Engineer: The target is prefoldin subunit beta from Ignicoccus: MSVNLPPKAQNLLAQLQQQQALYENVVQQLTLYQAELNELKRVKSELEKLPDDAEIFRNIGHVLVKTTKQEAIKDVENKIELLEIKLASLKKQEEMIRKEIQRLKEELNKVMGAGAIGGG

The starting design is a 92-residue minibinder: SSRRRRGRDRVKITIDYVGGEIIYYVQYPRPPDPEVRRYVLRVLAAFSRVIREEMRDYPGLSISITGEIPEDMSESIEELARRFRRRLRRRL

Backbone model:
């Protein structure tokens, strides 16, 4: 905290820094989950195109388990659905945090005199 | 043996690492006999070991790799695993 800031400005700056950290975390999660979603959709497309003689294996722990095309597609579809719901929730959080950051920046400008002195 | 196979004598393997899980798709040039199937399964087990070792530091990463191995089993599993490890590291 700056020694020369009014107490209200110090509080707003702390809140802004906290919201910016939350924003960065949410954006990082969005990036990772969007990449995973894109890959799952590609995996589903690959599964749908597999020839009849293709064999599909899942690695579970240290064991290879043979699976069917239909079972693999269903599993991937379920994962896509859950991930889309999670992404929608994260996108709403990102938007809410972005709006709060903007509000805090505007309030901080008023307290620091930039908005009150400059008036436009 | 005096018989020779003309091109396309490769087993195609696609490896998807997504959400911490490994999925293999294996496409044979023709129906495999048991010896070829066992060779492929051993290769997949070796690839799984490599992925487990190399992806330890990248828990959220998703990777897709497609490659081929010889149907005539002319390459050792160790050679295939070493080549796969180098290829995986390039993607990281």
């Amino acid at each position: 905290m700056s020694v020369n800031l009014p107490p209200k400005a110090q509080n707003l700056l702390a809140q802004l820094q906290q919201q910016q950290a939350l924003y960065e975390n949410v954006v990082q999660q969005l990036t990772l989950y969007q990449a995973e979603l894109n890959e799952l959709k590609r995996v589903k497309s690959e599964l749908e195109k597999l020839p009849d003689d293709a064999e599909i294996f899942r690695n579970i722990g240290h064991v290879l388990v043979k699976t069917t095309k239909q079972e693999a597609i269903k599993d991937v579809e379920n994962k896509i659905e859950l991930l889309e719901i999670k992404l929608a929730s994260l996108k709403k959080q990102e938007e809410m945090i972005r709006k709060e950051i903007q509000r805090l920046k505007e309030e901080l400008n008023k307290v620091m005199g930039a908005g009150a002195i400059g008036g436009g | 043996s005096s018989r020779r196979r003309r091109g396309r004598d490769r087993v195609k393997i696609t490896i998807d690492y997504v959400g911490g899980e490994i999925i293999y798709y294996v496409q044979y040039p023709r129906p495999p006999d048991p010896e070829v199937r066992r060779y492929v399964l051993r290769v997949l087990a070796a690839f799984s070991r490599v992925i487990r070792e190399e992806m330890r530091d990248y828990p959220g990463l998703s990777i897709s790799i497609t490659g081929e191995i010889p149907e005539d089993m002319s390459e050792s599993i160790e050679e295939l695993a070493r080549r796969f490890r180098r290829r995986l590291r390039r993607r990281l």

How does it sit?

Analyst: Its second strand pairs with a target strand: binder Ile22, Tyr24 and Val26 make backbone hydrogen bonds with target Asn59, Phe57 and Glu55. Binder Tyr24, Leu41 and Leu44 cover a hydrophobic patch formed by target Phe57 and Leu64, while binder Asp16, Val18 and Ser62 meet a target helix. All structures and binding effects here are computed, not measured.

Engineer: Call the best design so far the reference, and start each trial from it. Are the binder swaps S48H and S62D worth keeping together?

Analyst: No, predicted binding declines sharply, and the variant cannot be placed reliably. Binder Ser48 normally hydrogen-bonds to target Asn59, and Ser62 rests against target Glu39. Histidine may disturb the first contact, or aspartate may repel the glutamate.

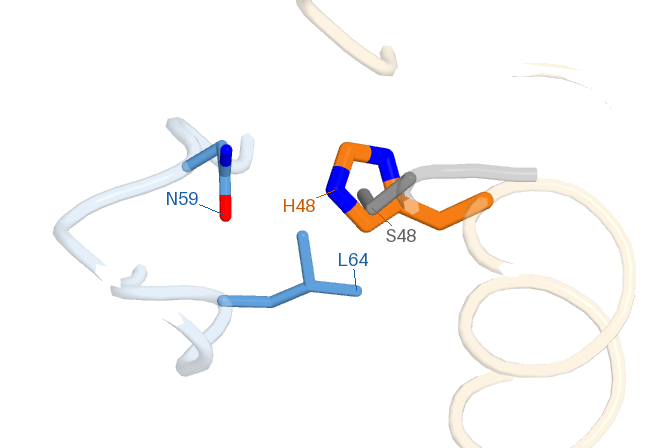
S48H beside target Asn59 and Leu64, with the old side chain gray, the new one orange and target residues blue. Each close-up shows one of several predicted models, with close polar atoms joined by dashes; the discussion ignores those that don't recur across predictions.

Engineer: Does the Y24V variant lose affinity?

Analyst: Yes, a large loss is predicted, with no dependable binding arrangement. The tyrosine lies against target Phe57 and Leu64, and valine is probably too short to cover them.

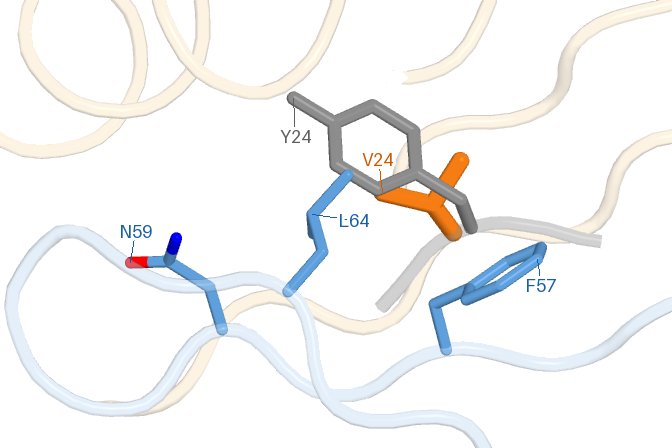
Y24V near target Phe57, Asn59 and Leu64.

Engineer: Is V18Y better, worse or the same as the reference?

Analyst: Far worse in predicted binding, again without a trustworthy placement. The valine sits against target Glu36 and Leu40, where an aromatic ring may not fit.

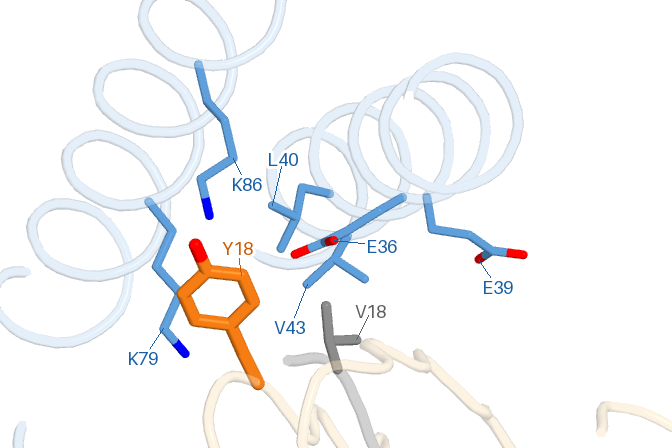
V18Y near target Glu36, Glu39 and Leu40.

Engineer: Rate Y25T as positive, negative or null for affinity.

Analyst: Strongly positive, by prediction, so it becomes the reference. The tyrosine contacts target Glu46, Leu47 and Ile56, whereas threonine touches Leu50, and binder Tyr28 loses its hydrogen bond to target Glu55. Those contacts alone don't explain the gain. Threonine favors strands, and its smaller size may let the paired strands settle more comfortably.

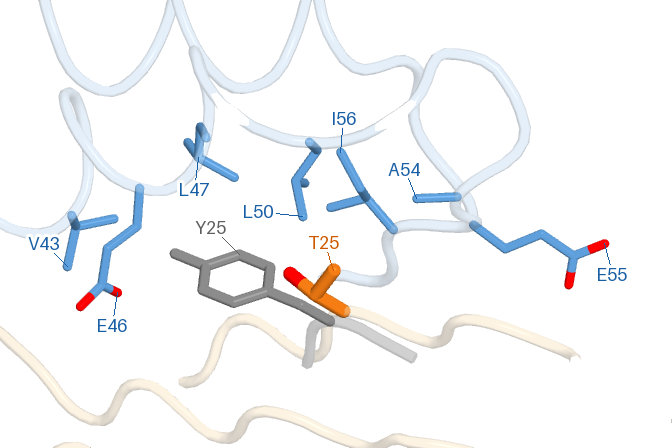
Y25T among target Glu46, Leu47, Leu50 and Ile56.

Engineer: What's the likely effect of D16K with T25R?

Analyst: A large predicted loss in binding. Lysine keeps the contact with target Val43 and adds a salt bridge to Glu46, while arginine still touches target Leu50. However, binder Gln27 and Tyr28 leave target Pro51 and Glu55, suggesting that this end of the strand is disturbed.

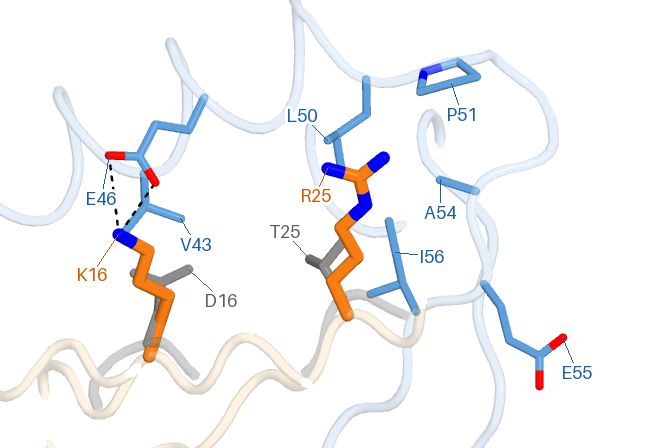
D16K and T25R near target Val43, Glu46 and Leu50.

Engineer: If R52A were adopted, would it be worth keeping?

Analyst: No, modelled binding declines. The arginine leans on target His62, while alanine makes no lasting contact, so reach appears useful here.

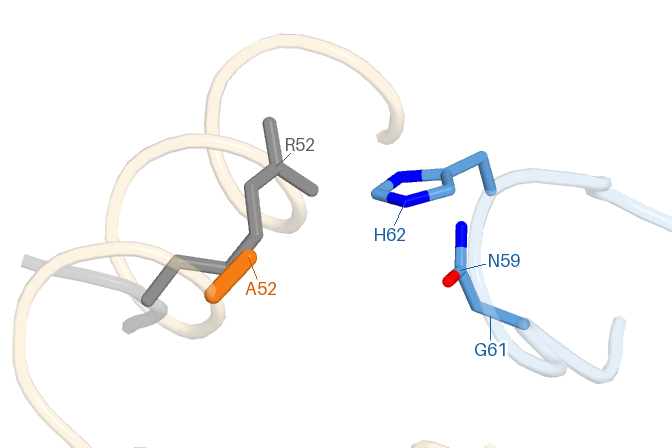
R52A near target Asn59, Gly61 and His62.

Engineer: Does combining Y24F and T25Y cost affinity?

Analyst: Yes, much of the predicted affinity is lost. Phenylalanine preserves the backbone bond and the contacts with target Phe57 and Leu64. Binder Tyr25 reaches target Leu47 and Ile56 as well as Leu50, but it undoes the earlier beneficial swap. That could account for the loss, leaving the effect of Y24F unknown.

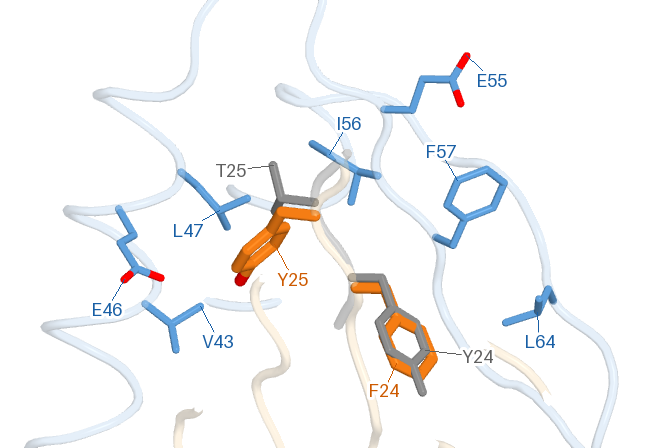
Y24F and T25Y near target Leu47, Ile56, Phe57 and Leu64.

Engineer: Is I23V better than the reference, worse or the same?

Analyst: Worse, as computed. The isoleucine only grazes target Val43, Ile56, Phe57 and Val76, and valine grazes Ile56, Phe57 and Arg58. Although binder Val18 gains contact with target Glu36, the missing carbon may leave a hydrophobic gap.

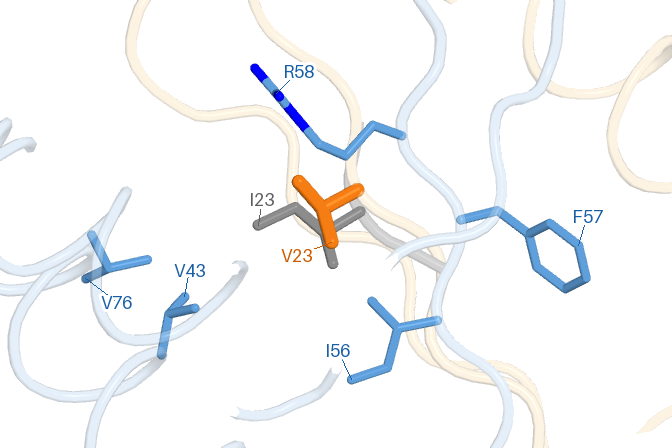
I23V among target Val43, Ile56, Phe57, Arg58 and Val76.

Engineer: Rate T25Y plus S48R for affinity.

Analyst: Strongly negative in the predictions. Arginine keeps serine's hydrogen bond to target Asn59 and lies against that residue, while binder Ile22 loses its packing there. Tyrosine again spreads from target Leu50 onto Leu47 and Ile56. Its return may be enough to explain this trial, so arginine cannot be judged separately.

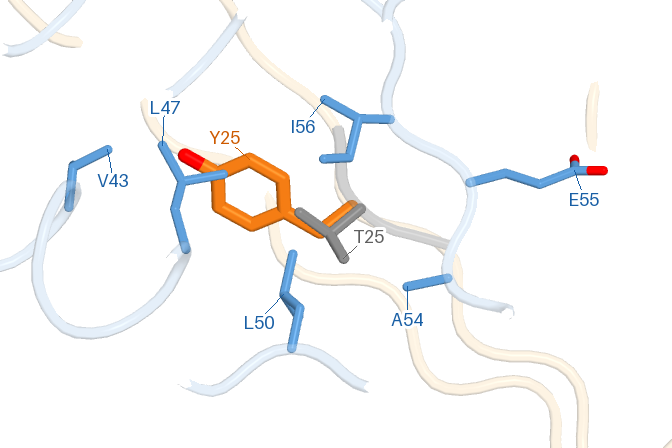
T25Y near target Leu47, Leu50 and Ile56.

Engineer: What is S62Y likely to do?

Analyst: A loss in binding is expected. Both side chains touch target Glu39, but binder Val18 loses its own contact with that glutamate. The ring may crowd this stretch of the target helix.

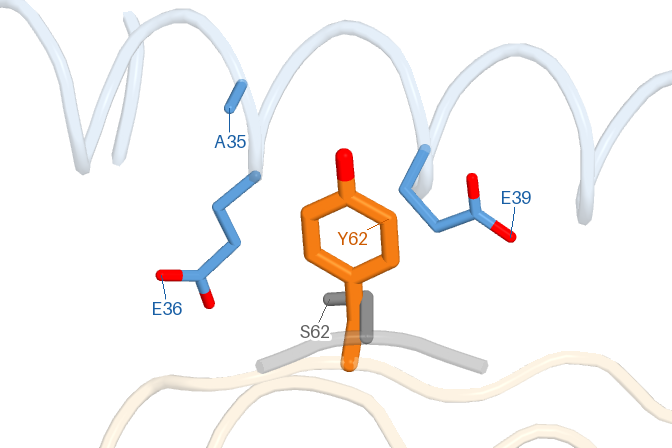
S62Y beside target Ala35, Glu36 and Glu39.

Engineer: Would A45R with S62N be worth keeping?

Analyst: Yes, predicted binding improves, and both join Thr25 in the reference. Alanine scarcely reaches target Leu64, whereas arginine rests on it, plausibly using its hydrocarbon stem. Asparagine maintains serine's contact with target Glu39. Either swap, or both, could supply the gain.

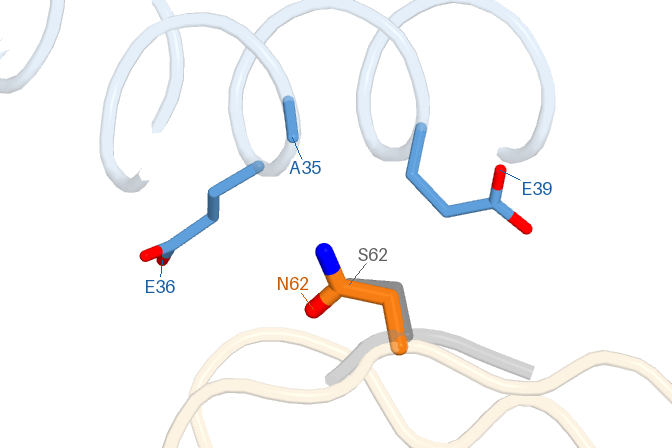
S62N beside target Ala35, Glu36 and Glu39.

Engineer: Does the variant with E21Q and V26H lose affinity?

Analyst: Yes, computed affinity falls steeply. Glutamine gives up the salt bridge to target Lys79. Histidine keeps valine's contacts and adds a hydrogen bond to target Glu55, but binder Tyr28 and Leu44 lose their packing against target Glu55 and Leu64, respectively. Lost charge pairing and crowding are both plausible causes.

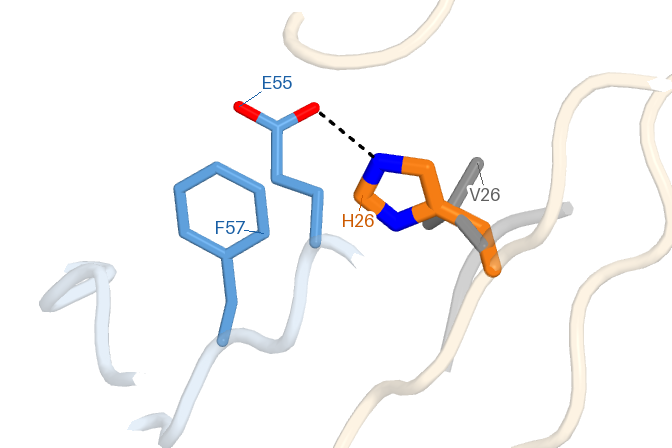
V26H beside target Glu55 and Phe57.

Engineer: Is V26K alone better, worse or the same?

Analyst: Far worse for modelled binding. Lysine retains the backbone bond and the contact with target Phe57, and forms a salt bridge with Glu55. Yet binder Gln27 and Tyr28 come away from target Pro51 and Glu55. A compact, strand-favoring hydrophobe seems to matter more here than an added charge pair.

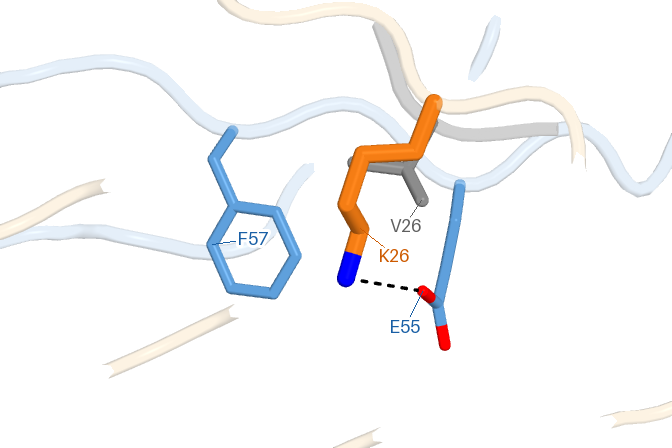
V26K beside target Glu55 and Phe57.

Engineer: Rate Y28K with R52H: positive, negative or null?

Analyst: Null, most likely, with predicted affinity about level, so the reference stays. Lysine replaces tyrosine's packing against target Glu55 with a salt bridge. Histidine loses arginine's hydrogen bond and packing with target His62, and only brushes Asn59 and Gly61. The effects might cancel, or both might be small.

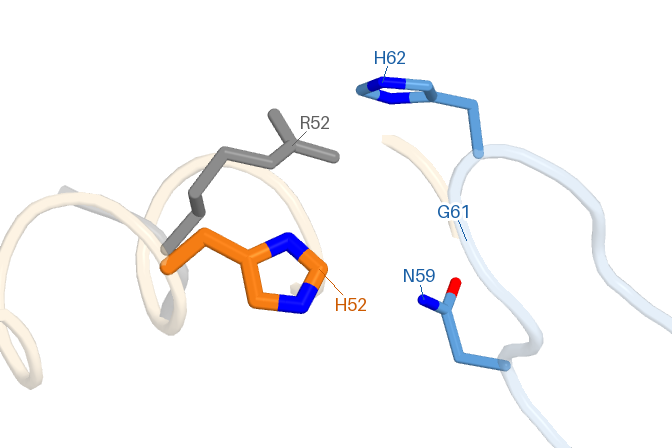
R52H near target Asn59, Gly61 and His62.

Engineer: What's the likely effect of E21K and L41K?

Analyst: A large loss in predicted binding. The first swap breaks the salt bridge with target Lys79 and puts a like charge nearby. The second keeps contact with target Phe57 but brings a charge to the hydrophobic patch. Either could be costly.

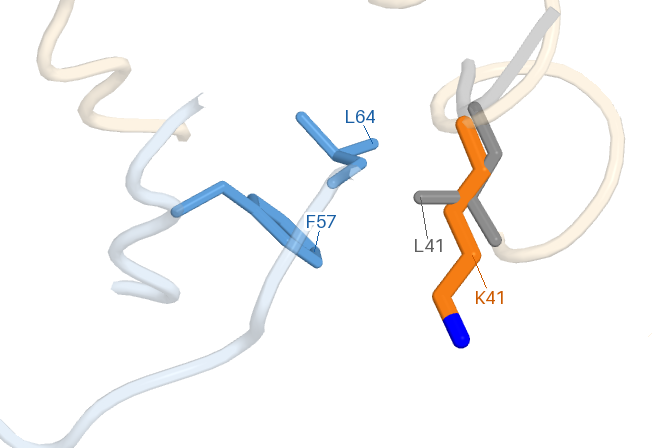
L41K near target Phe57 and Leu64.

Engineer: If Y24F and Y28F were adopted, would they be worth keeping?

Analyst: No, computed binding declines greatly, and no reliable complex emerges. In the reference, binder Tyr24 covers target Phe57 and Leu64, and binder Tyr28 touches target Glu55. Only two hydroxyls are removed, and those contacts don't explain why it matters so much.

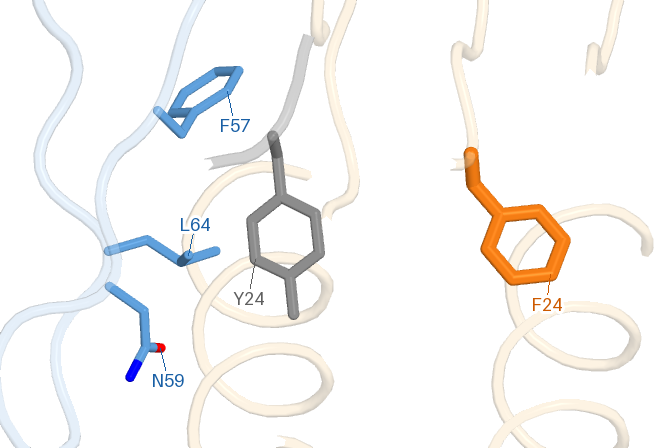
Y24F, laid onto the earlier design's pose, near target Phe57, Asn59 and Leu64.

Engineer: Does V18K lose affinity?

Analyst: Yes, the predicted loss is large. Valine's packing against target Glu39 and Leu40 gives way to a salt bridge with Glu39. Binder Asp16 and Ser64 both lose their bonds to target Arg42, and binder Asn62 leaves target Glu39. As with tyrosine here, a larger side chain seems to spoil the fit.

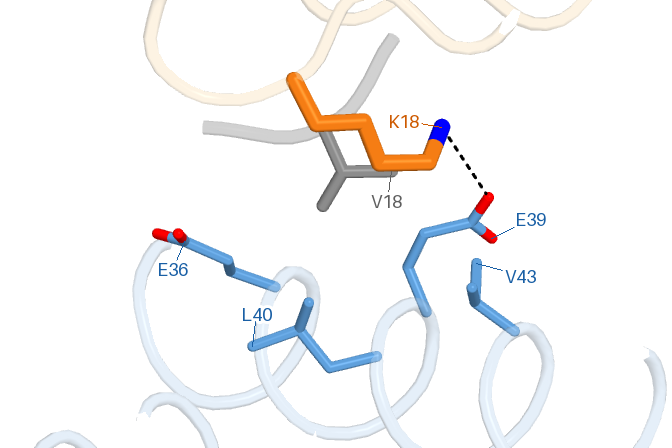
V18K near target Glu36, Glu39, Leu40 and Val43.

Engineer: On the current reference, is Y24V better, worse or the same?

Analyst: Far worse, by prediction. The backbone hydrogen bond to target Phe57 survives, but side-chain packing against Phe57 and Leu64 disappears. Strand pairing apparently cannot make up for the missing ring.

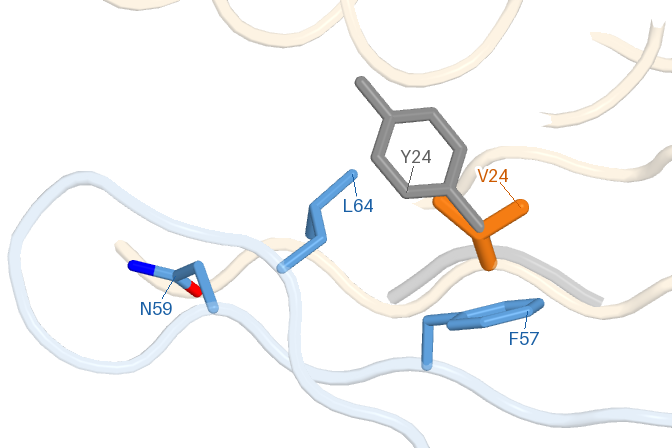
Y24V beside target Phe57, Asn59 and Leu64.

Engineer: Rate D16H with L44Y for affinity.

Analyst: Null is the prediction, so neither is carried forward. Histidine keeps contact with target Val43 and adds Glu46, shedding both aspartate's salt bridge to Arg42 and its unfavorable closeness to Glu39. Tyrosine covers target Phe57 and Leu64 as leucine does, but binder Tyr24 and Val26 lose their packing against Phe57, and Val26 loses its backbone bond. Gains and losses may balance.

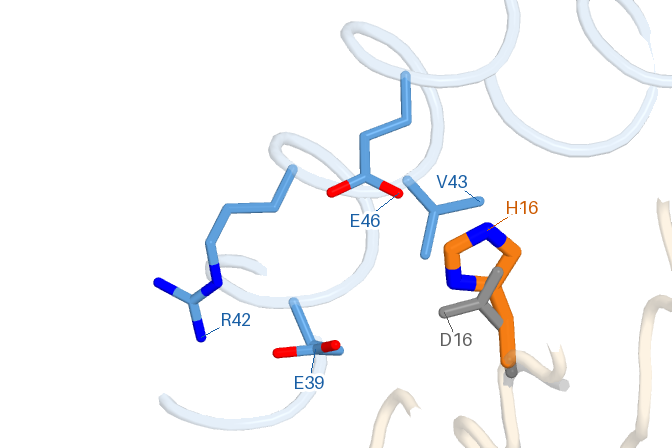
D16H near target Glu39, Arg42, Val43 and Glu46.

Engineer: Which design comes out best overall?

Analyst: The one carrying Y25T, A45R and S62N. It is predicted to bind far better than the start, with a confidently modelled interface: SSRRRRGRDRVKITIDYVGGEIIYTVQYPRPPDPEVRRYVLRVLRAFSRVIREEMRDYPGLNISITGEIPEDMSESIEELARRFRRRLRRRL

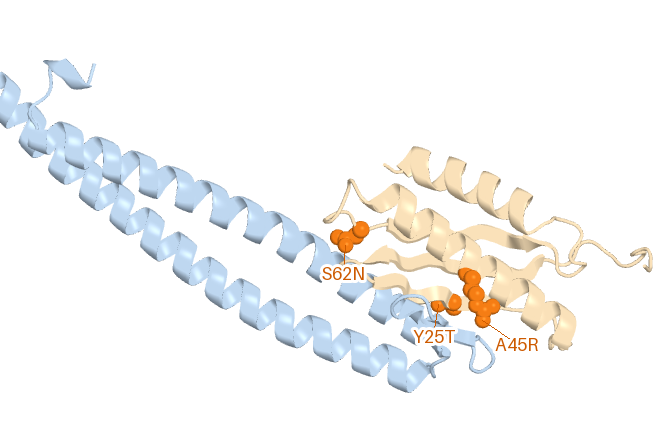
The final complex, with the target pale blue, the binder pale orange and the side chains from Y25T, A45R and S62N as orange spheres.

Engineer: What does this target want from a binder?

Analyst: The predictions favor a strand paired with target Glu55, Phe57 and Asn59, with hydrophobic cover over target Phe57 and Leu64. On the binder, that means tyrosine at 24, compact valine at 26 and nonpolar packing from 41 and 44. Along the same strand, isoleucine is preferred to valine at 23, and threonine is strongly preferred to tyrosine at 25.

Against the target helix, they favor small binder side chains: valine at 18, and serine or asparagine at 62, the latter beneficial in combination with Arg45. Around the edges, the best design keeps binder Glu21 paired with target Lys79, Ser48 with target Asn59 and Arg52 with target His62, though only Arg52 is tested alone.

They disfavor shrinking binder Tyr24, adding bulk at 18, 25 or 62, and trading the valines at 18 or 26 for lysine. At both valines, a new salt bridge comes with lost neighboring contacts and much weaker predicted binding.